Designing a nanobody against orchid pathogenesis-related protein 1

The target is pathogenesis-related protein 1 from Orchidaceae: MAKQMQLWLAAAAMLLAICEAELTTNATEQYLQPHNEARAAVGVAPLQWSRTLASKASTLAAHPPGSSSCDFFNETAYFNYGVNQAVAYVLDSPETVVKLWVEEGRRYYNYACNSCAAPEHKAECESYTQVVWRKTVKLGCGKGGCGKDGSHHICLYYPPGNVPGEKPY

The starting nanobody, numbered sequentially rather than by an antibody scheme: QVQLQESGGGLVQAGGSLRLSCAASGNVFDIPSMGWYRQAPGKEREFVAGIRPDKPVYADSVKGRFTISRDNAKNTVYLQMNSLKPEDTAVYYCAAFTLYSEDGYWGQGTQVTVSS

The predicted pose of the binder on its target:
Amino acid sequence: MAKQMQLWLAAAAMLLAICEAELTTNATEQYLQPHNEARAAVGVAPLQWSRTLASKASTLAAHPPGSSSCDFFNETAYFNYGVNQAVAYVLDSPETVVKLWVEEGRRYYNYACNSCAAPEHKAECESYTQVVWRKTVKLGCGKGGCGKDGSHHICLYYPPGNVPGEKPY
Amino acid sequence: QVQLQESGGGLVQAGGSLRLSCAASGNVFDIPSMGWYRQAPGKEREFVAGIRPDKPVYADSVKGRFTISRDNAKNTVYLQMNSLKPEDTAVYYCAAFTLYSEDGYWGQGTQVTVSS
């Protein structure tokens, strides 16, 4: 009788640990899963989450005290990473932001010519091509509040993609 | 494991020139990018110049005065510093970013002092 109760307590503890693990990885998975779905659609290996890149992205997304704007950080100092940035107001989940990078960029990107449909959509095209960049291995993302109701999302990629003259896949 | 050794620092008068070198050794098989950073006393380390296979990148404060170049056969990166100003006084650090280390490997630094 005591052994049966201990088995139930152990089983309950294991179920709680599984639930807690799913909750603690939810934000990471919201960034990672849509990246890896887009990569799978074009036959490219999945990205691995990097806590190092995520920590850097979170620091960059943290706006200075008193900031009233959602300005993007200057990417020059991060020349050794790929970067995607966005500000979201209403549909601001990590999953939604990544899906927008994929869907908006795929709309304008011409794979056959390795080109963007118009110069004004270059940023959208490059957001998509970075997501599906075959040689990129690691991903880390973070977000922070900015302005009145904005969320600044940053994803960092290593090795960087969008190398001029190369196709993403 | 990559080890980096900077050289070429020293004392120079304002308007003068110095050339820094950074040699990489160890597992130098694939280093996609290398860069130069600097730290003045009491300040945070700041980016100076970086080089990827496609092109160099410069901080605004050094554009037109500094040139980064790389000799892949020697696994060495160079920083040619012209028209030096007292504000360029700092310890200059070399960094190498390998396929497997996005934090990079860092040298010990070389002192550059620009006197007026």
């Amino acid at each position: 009788m005591a052994k049966q109760m201990q088995l139930w307590l152990a089983a309950a503890a294991m179920l709680l640990a599984i639930c807690e693990a799913e909750l603690t990885t939810n934000a990471t998975e919201q960034y990672l899963q849509p990246h890896n779905e887009a990569r799978a659609a074009v036959g490219v290996a999945p990205l691995q989450w990097s806590r190092t890149l995520a920590s850097k992205a979170s620091t960059l997304a943290a706006h200075p005290p008193g900031s009233s704007s959602c300005d993007f950080f200057n990417e020059t100092a991060y020349f050794n990473y790929g970067v995607n940035q966005a500000v979201a107001y209403v549909l601001d989940s990590p999953e939604t932001v990544v899906k927008l990078w994929v869907e908006e960029g795929r709309r304008y990107y011409n794979y056959a010519c390795n080109s963007c449909a118009a110069p004004e959509h270059k940023a959208e095209c490059e957001s998509y091509t970075q997501v599906v960049w075959r040689k990129t291995v690691k991903l880390g993302c973070g977000k922070g509040g900015c302005g009145k109701d904005g969320s600044h999302h940053i994803c960092l990629y290593y090795p960087p993609g969008n190398v001029p003259g190369e196709k993403p896949y | 494991q990559v080890q980096l050794q900077e050289s070429g620092g020293g004392l120079v008068q304002a308007g003068g020139s110095l050339r820094l070198s950074c040699a990489a050794s160890g597992n130098v098989f694939d280093i996609p990018s290398m860069g130069w950073y600097r730290q003045a006393p009491g300040k945070e380390r700041e980016f100076v110049a970086g080089i990827r296979p496609d092109k160099p990148v410069y901080a605004d404060s050094v554009k037109g005065r500094f040139t980064i170049s790389r000799d892949n056969a020697k696994n060495t990166v160079y920083l040619q510093m012209n028209s030096l100003k007292p504000e360029d006084t700092a310890v200059y650090y070399c960094a190498a970013f390998t396929l497997y280390s996005e934090d990079g490997y860092w040298g010990q630094g070389t002192q550059v002092t620009v006197s007026s």

All structures and outcomes here are computed predictions, and none has been confirmed by experiment.

1. Is the L99E design predicted to bind more strongly than the starting nanobody? No, it appears comparable. Leu99, in the binder's CDR3 loop, rests against target Pro159, while glutamate only grazes Pro159 and Tyr158. Binder Ser101 gains a backbone hydrogen bond to target Tyr158, which may offset the lost packing. The start remains the current lead.

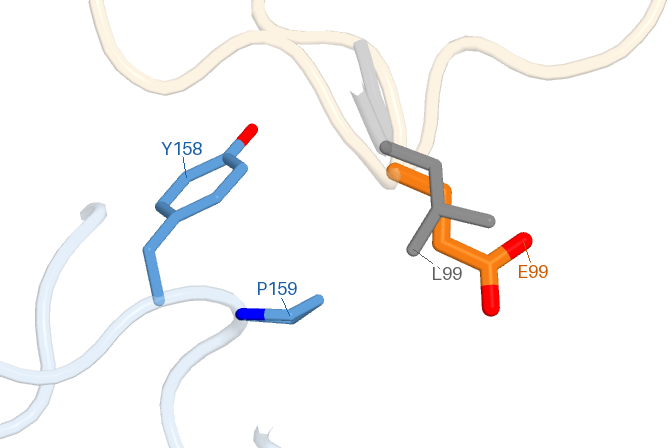
L99E beside target Tyr158 and Pro159, with the old side chain gray, the new one orange and target residues blue. Dashes in these pictures mark polar contacts in a single prediction; the text follows the consensus of the predictions, so the two can differ.

2. Do F97W and L99E together make a better, worse or equivalent predicted binder? A better one. Like phenylalanine, Trp97 in CDR3 lies against target Phe79, Asn80 and Tyr158, though a backbone hydrogen bond to Tyr158 goes. Binder Tyr37 gains a hydrogen bond to the target's Ala77 backbone, and binder Asp103 trades a salt bridge with target Lys56 for a hydrogen bond to Thr52. Since L99E alone changes little, the larger ring probably helps by filling this aromatic patch. Both swaps enter the current lead.

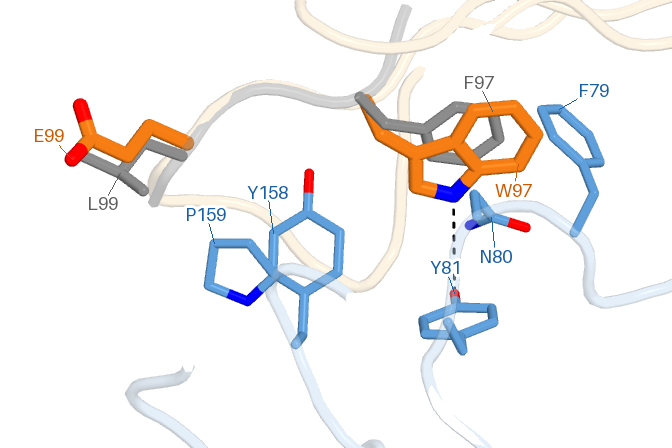
F97W and L99E with target Phe79, Asn80, Tyr81, Tyr158 and Pro159.

3. Relative to the current lead, is G50S expected to bind more tightly or more loosely? Far more loosely. Binder Gly50, in CDR2, just brushes target Phe79, and with serine no reliable complex is predicted. There may be too little room here for even a small side chain.

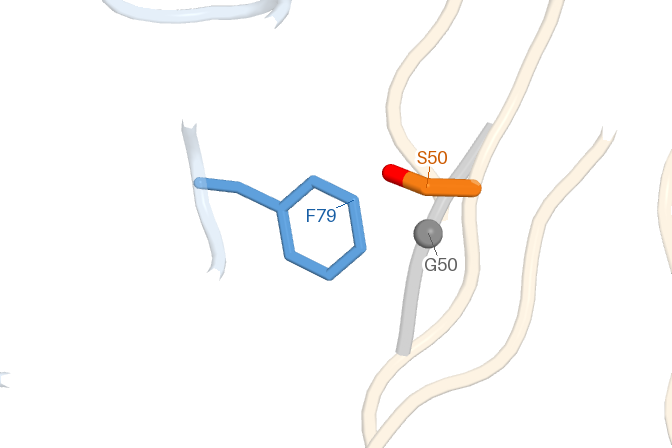
G50S beside target Phe79.

4. True or false: with G50L, predicted binding falls below that of the current lead. True, and by a wide margin. Leucine could in principle pack against target Phe79, yet the binder again finds no dependable placement. With polar and hydrophobic replacements both faring poorly, space is the likelier constraint.

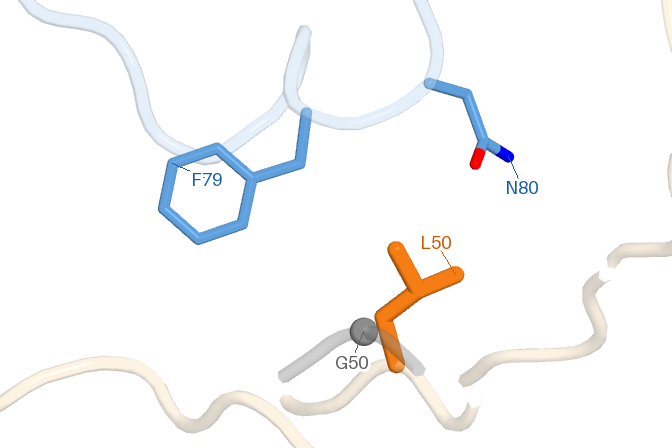
G50L beside target Phe79 and Asn80.

5. Are G50V and W97T together predicted to strengthen binding? No, it appears much weaker, and the binding arrangement is uncertain. Valine adds bulk at the binder's sensitive glycine, while threonine removes the ring that meets target Phe79, Asn80 and Tyr158. Either swap could be responsible.

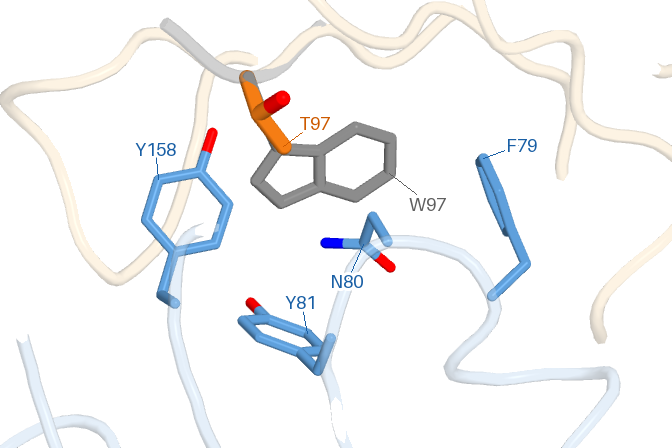
W97T laid onto the earlier design's pose, with target Phe79, Asn80, Tyr81 and Tyr158.

6. Is D103V a better, worse or equivalent binder in the prediction? A much worse one. Asp103 in CDR3 touches and hydrogen-bonds to target Thr52, whereas the valine design has no convincing docked position. A branched, hydrophobic side chain may suit this polar spot or the loop's shape poorly.

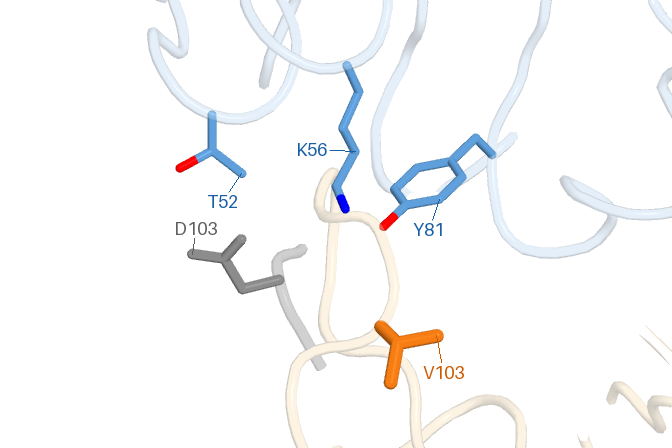
D103V laid onto the earlier design's pose, with target Thr52, Lys56 and Tyr81.

7. Does P53G tighten or loosen predicted binding? It tightens it. Neither proline nor glycine at this CDR2 position makes lasting contact with the target. However, binder Ser33 and Arg52 both gain hydrogen bonds to target Asn80, while binder Asp103 loses its bond to target Thr52. A more flexible loop plausibly lets these neighbors settle around Asn80. The current lead now includes P53G.

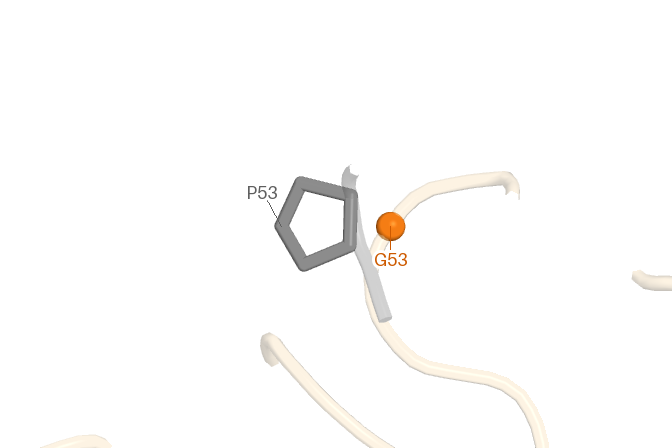
P53G, with no target residue close enough to be drawn.

8. True or false: S101Y is expected to bind less well than the current lead. False; it appears to bind about as well. Serine and tyrosine at this CDR3 position both merely skim target Tyr158, so the added ring seems to find little to pack against. The swap is not kept.

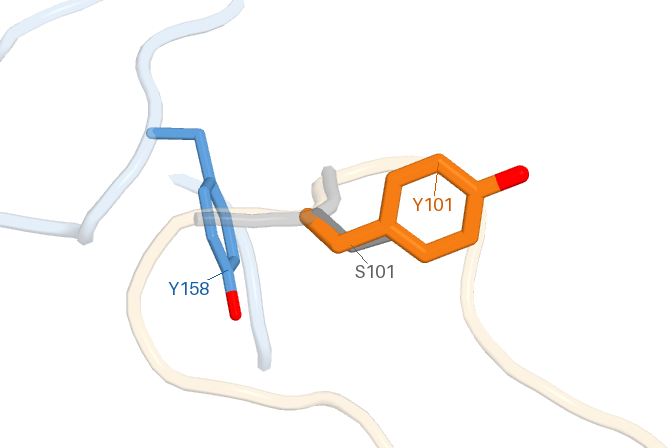
S101Y beside target Tyr158.

9. Is the design with S33R and D103M predicted to bind more strongly? No, it appears weaker. Ser33 in CDR1 contacts target Phe79 and hydrogen-bonds to Asn80. Arginine still touches Asn80 but reaches on to Pro160 and Tyr158, bonding to the latter instead. Binder Arg52 also loses its Asn80 bond, shifting to the target's Phe79 backbone, and binder Met103 scarcely meets target Thr52. The lost Asn80 bonds may matter, but the two swaps cannot be separated.

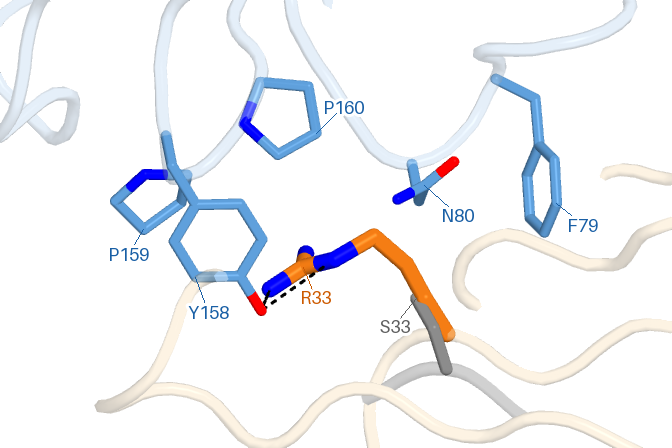
S33R with target Phe79, Asn80, Tyr158, Pro159 and Pro160.

10. Do I51W and R52A give a better, worse or equivalent predicted binder? A far worse one. In CDR2, Ala52 still touches target Phe79 but lacks arginine's hydrogen bond to Asn80 and its contact with Pro160. Binder Ser33 loses Asn80 too. Trp51, like isoleucine, hardly reaches target Phe79. Both the lost polar contacts and the added bulk could contribute.

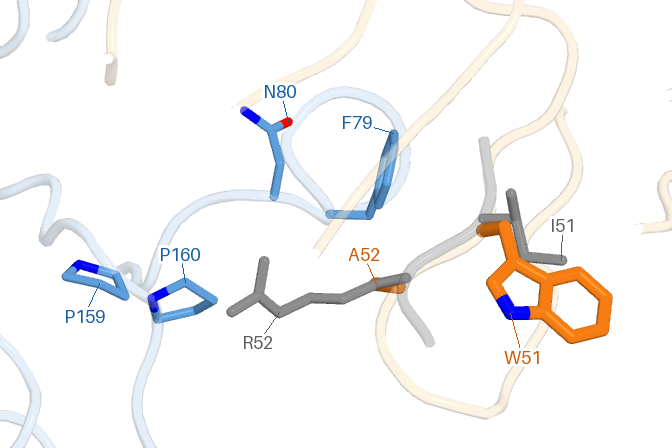
R52A and I51W with target Phe79, Asn80, Pro159 and Pro160.

11. With I51L and E99R, is modelled binding tighter or looser? Looser. Binder Leu51 stays marginal to target Phe79, and binder Arg99 to target Tyr158 and Pro159, like the residues they replace. The change appears elsewhere, as binder Ser33 lets go of target Phe79 and Asn80. That suggests an indirect shift, which neither swap can be singled out for.

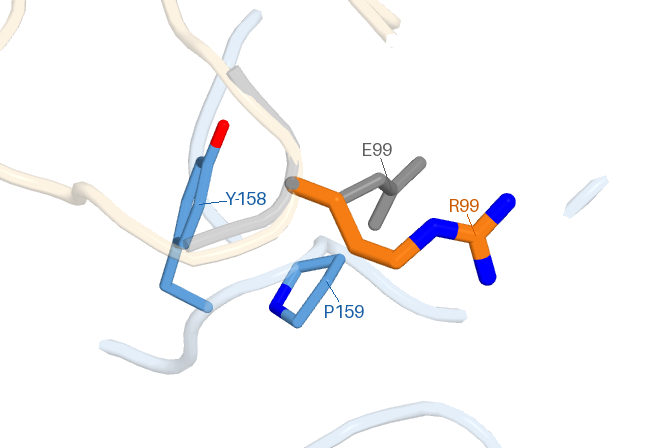
E99R beside target Tyr158 and Pro159.

12. True or false: G50N with E102D lowers predicted binding. True, and sharply. Asp102 in CDR3 keeps all of glutamate's contacts, including the salt bridge to target Lys138. Binder Asn50 gains packing with target Phe79 and a hydrogen bond to Asn80, but binder Ser33 loses its packing with both, and binder Val57 leaves target Thr76. Given the earlier swaps of this glycine, crowding by asparagine is the likelier cause. New contacts need not mean a better fit.

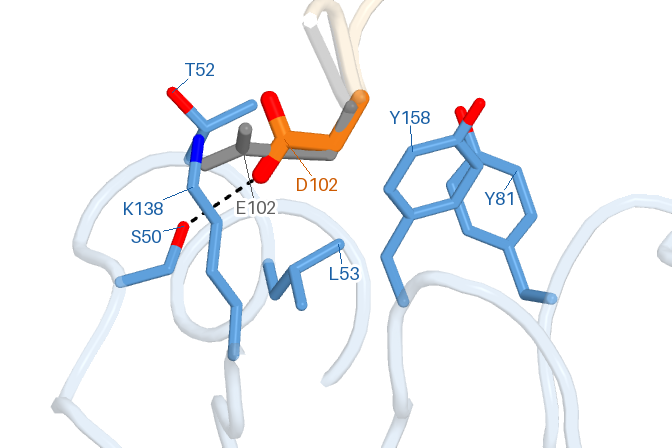
E102D with target Ser50, Thr52, Leu53, Tyr81, Lys138 and Tyr158.

13. Is Y58W predicted to bind more strongly than the current lead? No, it appears comparable. Either ring at this CDR2 position only brushes target Thr76, so the larger one probably buries little more of the target. Tyrosine stays.

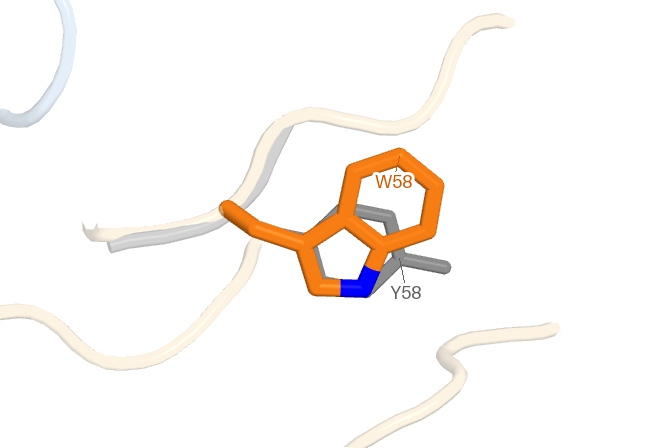
Y58W, with no target residue close enough to be drawn.

14. Is G104P expected to be a better, worse or equivalent binder? A better one. Gly104 in CDR3 has no persistent target contact, and proline only grazes target Tyr81. Binder Ser33 and Val57 even lose packing with target Asn80 and Thr76, respectively. The contacts do not explain the gain, though proline may stiffen the loop in a useful shape. G104P joins the current lead.

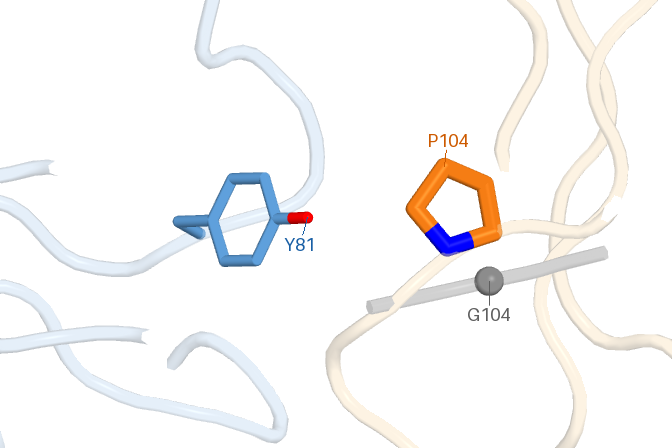
G104P beside target Tyr81.

15. Do P32M and R52Y make predicted binding tighter or looser? Looser. Met32 in CDR1 packs against target Pro159, where proline only skimmed Tyr158. Binder Tyr52 lies against target Phe79, Asn80 and Pro160 but lacks arginine's hydrogen bond to Asn80, and binder Ser33 loses its own bond there. Extra packing apparently fails to replace those bonds, although neither swap is tested alone.

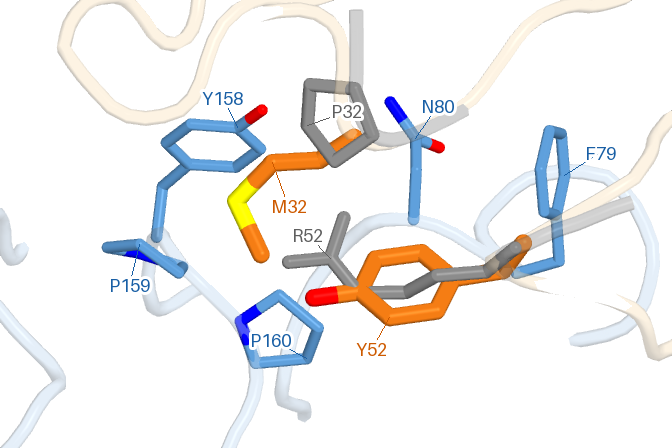
R52Y and P32M with target Phe79, Asn80, Tyr158, Pro159 and Pro160.

16. True or false: with S101D and E102D, the design is predicted to bind less well. False; it appears about equal. Binder Asp102 loses contact with target Thr52 but keeps the Lys138 salt bridge and the hydrogen bonds to Ser50 and Tyr81. Binder Asp101 remains peripheral, near target Lys138 and Tyr158. The shorter acid thus seems tolerated, further implicating G50N in design 12. Neither swap is kept.

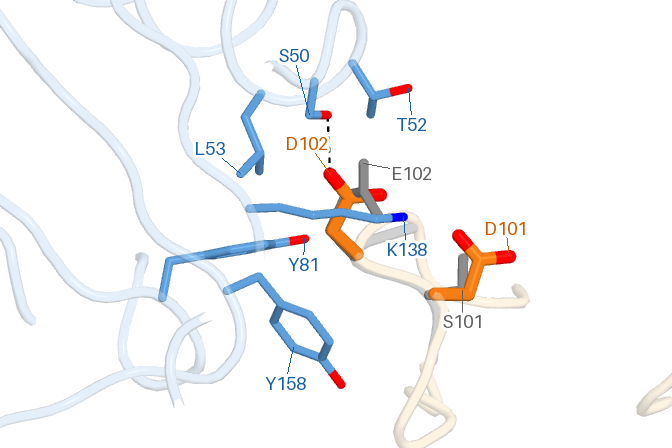
E102D and S101D with target Ser50, Thr52, Leu53, Tyr81, Lys138 and Tyr158.

17. Is I51F predicted to strengthen binding? No, it appears far weaker. Binder Phe51 touches target Phe79 as lightly as isoleucine does, and binder Arg52 even gains packing there, so the contacts do not account for the drop. Designs with leucine or tryptophan here also fall behind, suggesting that isoleucine's shape supports CDR2.

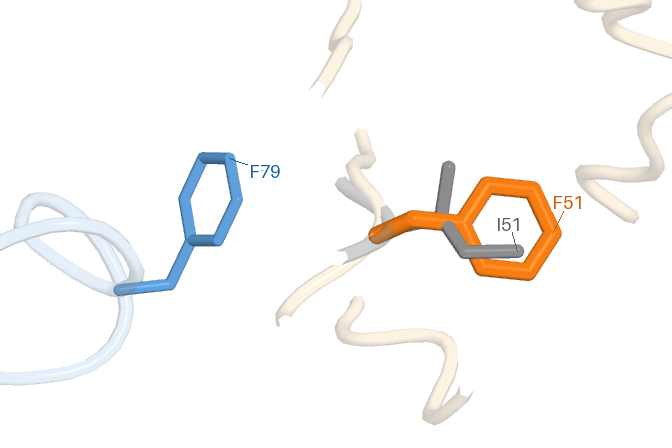
I51F beside target Phe79.

18. Does S33N give a better, worse or equivalent predicted binder? A worse one. Binder Ser33 touches target Phe79 and hydrogen-bonds to Asn80, while asparagine only rests against Asn80. As with arginine, the longer side chain seems unable to reproduce serine's bonding geometry. Serine stays.

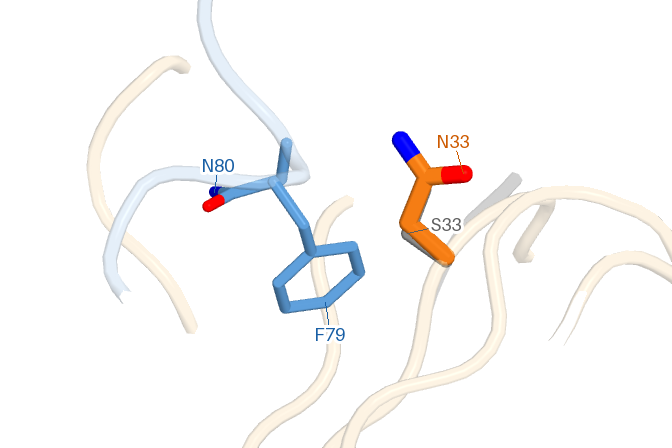
S33N beside target Phe79 and Asn80.

The best design overall is design 14, which carries P53G, F97W, L99E and G104P and is predicted to bind far better than the start, with a confidently modelled interface: QVQLQESGGGLVQAGGSLRLSCAASGNVFDIPSMGWYRQAPGKEREFVAGIRGDKPVYADSVKGRFTISRDNAKNTVYLQMNSLKPEDTAVYYCAAWTEYSEDPYWGQGTQVTVSS

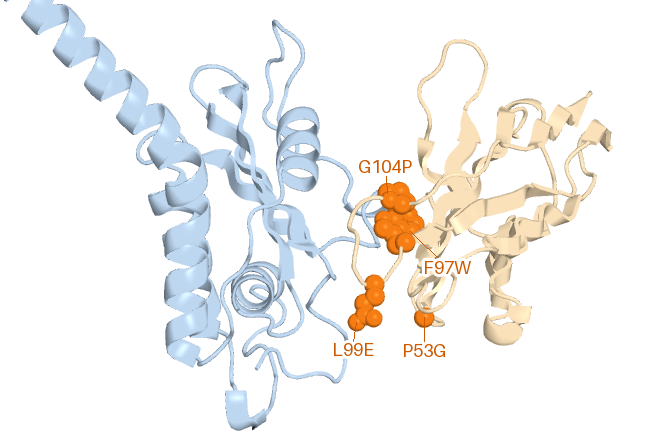
The final complex, with the target pale blue, the binder pale orange and side chains that differ from the start as orange spheres.

The predictions favor a binder that surrounds the target's Phe79–Asn80 loop and engages the strand residues Tyr158 and Lys138. A large aromatic at binder position 97 covers target Phe79, Asn80 and Tyr158, and in the final design this tryptophan also hydrogen-bonds to Tyr81. Binder Phe47 and Val57 add hydrophobic contact with target Phe79, while binder Thr98 makes a backbone hydrogen bond to target Tyr158. Target Asn80 is best served by a small hydroxyl at binder position 33 and arginine at 52. An acid at binder position 102 pairs with target Lys138 and bonds to Ser50, with aspartate apparently able to stand in for glutamate.

Away from the main contacts, the predictions favor glycine at binder position 53 and proline at 104, probably for loop shape. Larger rings at binder positions 58 and 101 bring no clear gain. The changes to avoid in the binder are any side chain at Gly50, replacement of Ile51, a longer residue at 33, a hydrophobic one at 103, and swaps that cost the hydrogen bonds to target Asn80.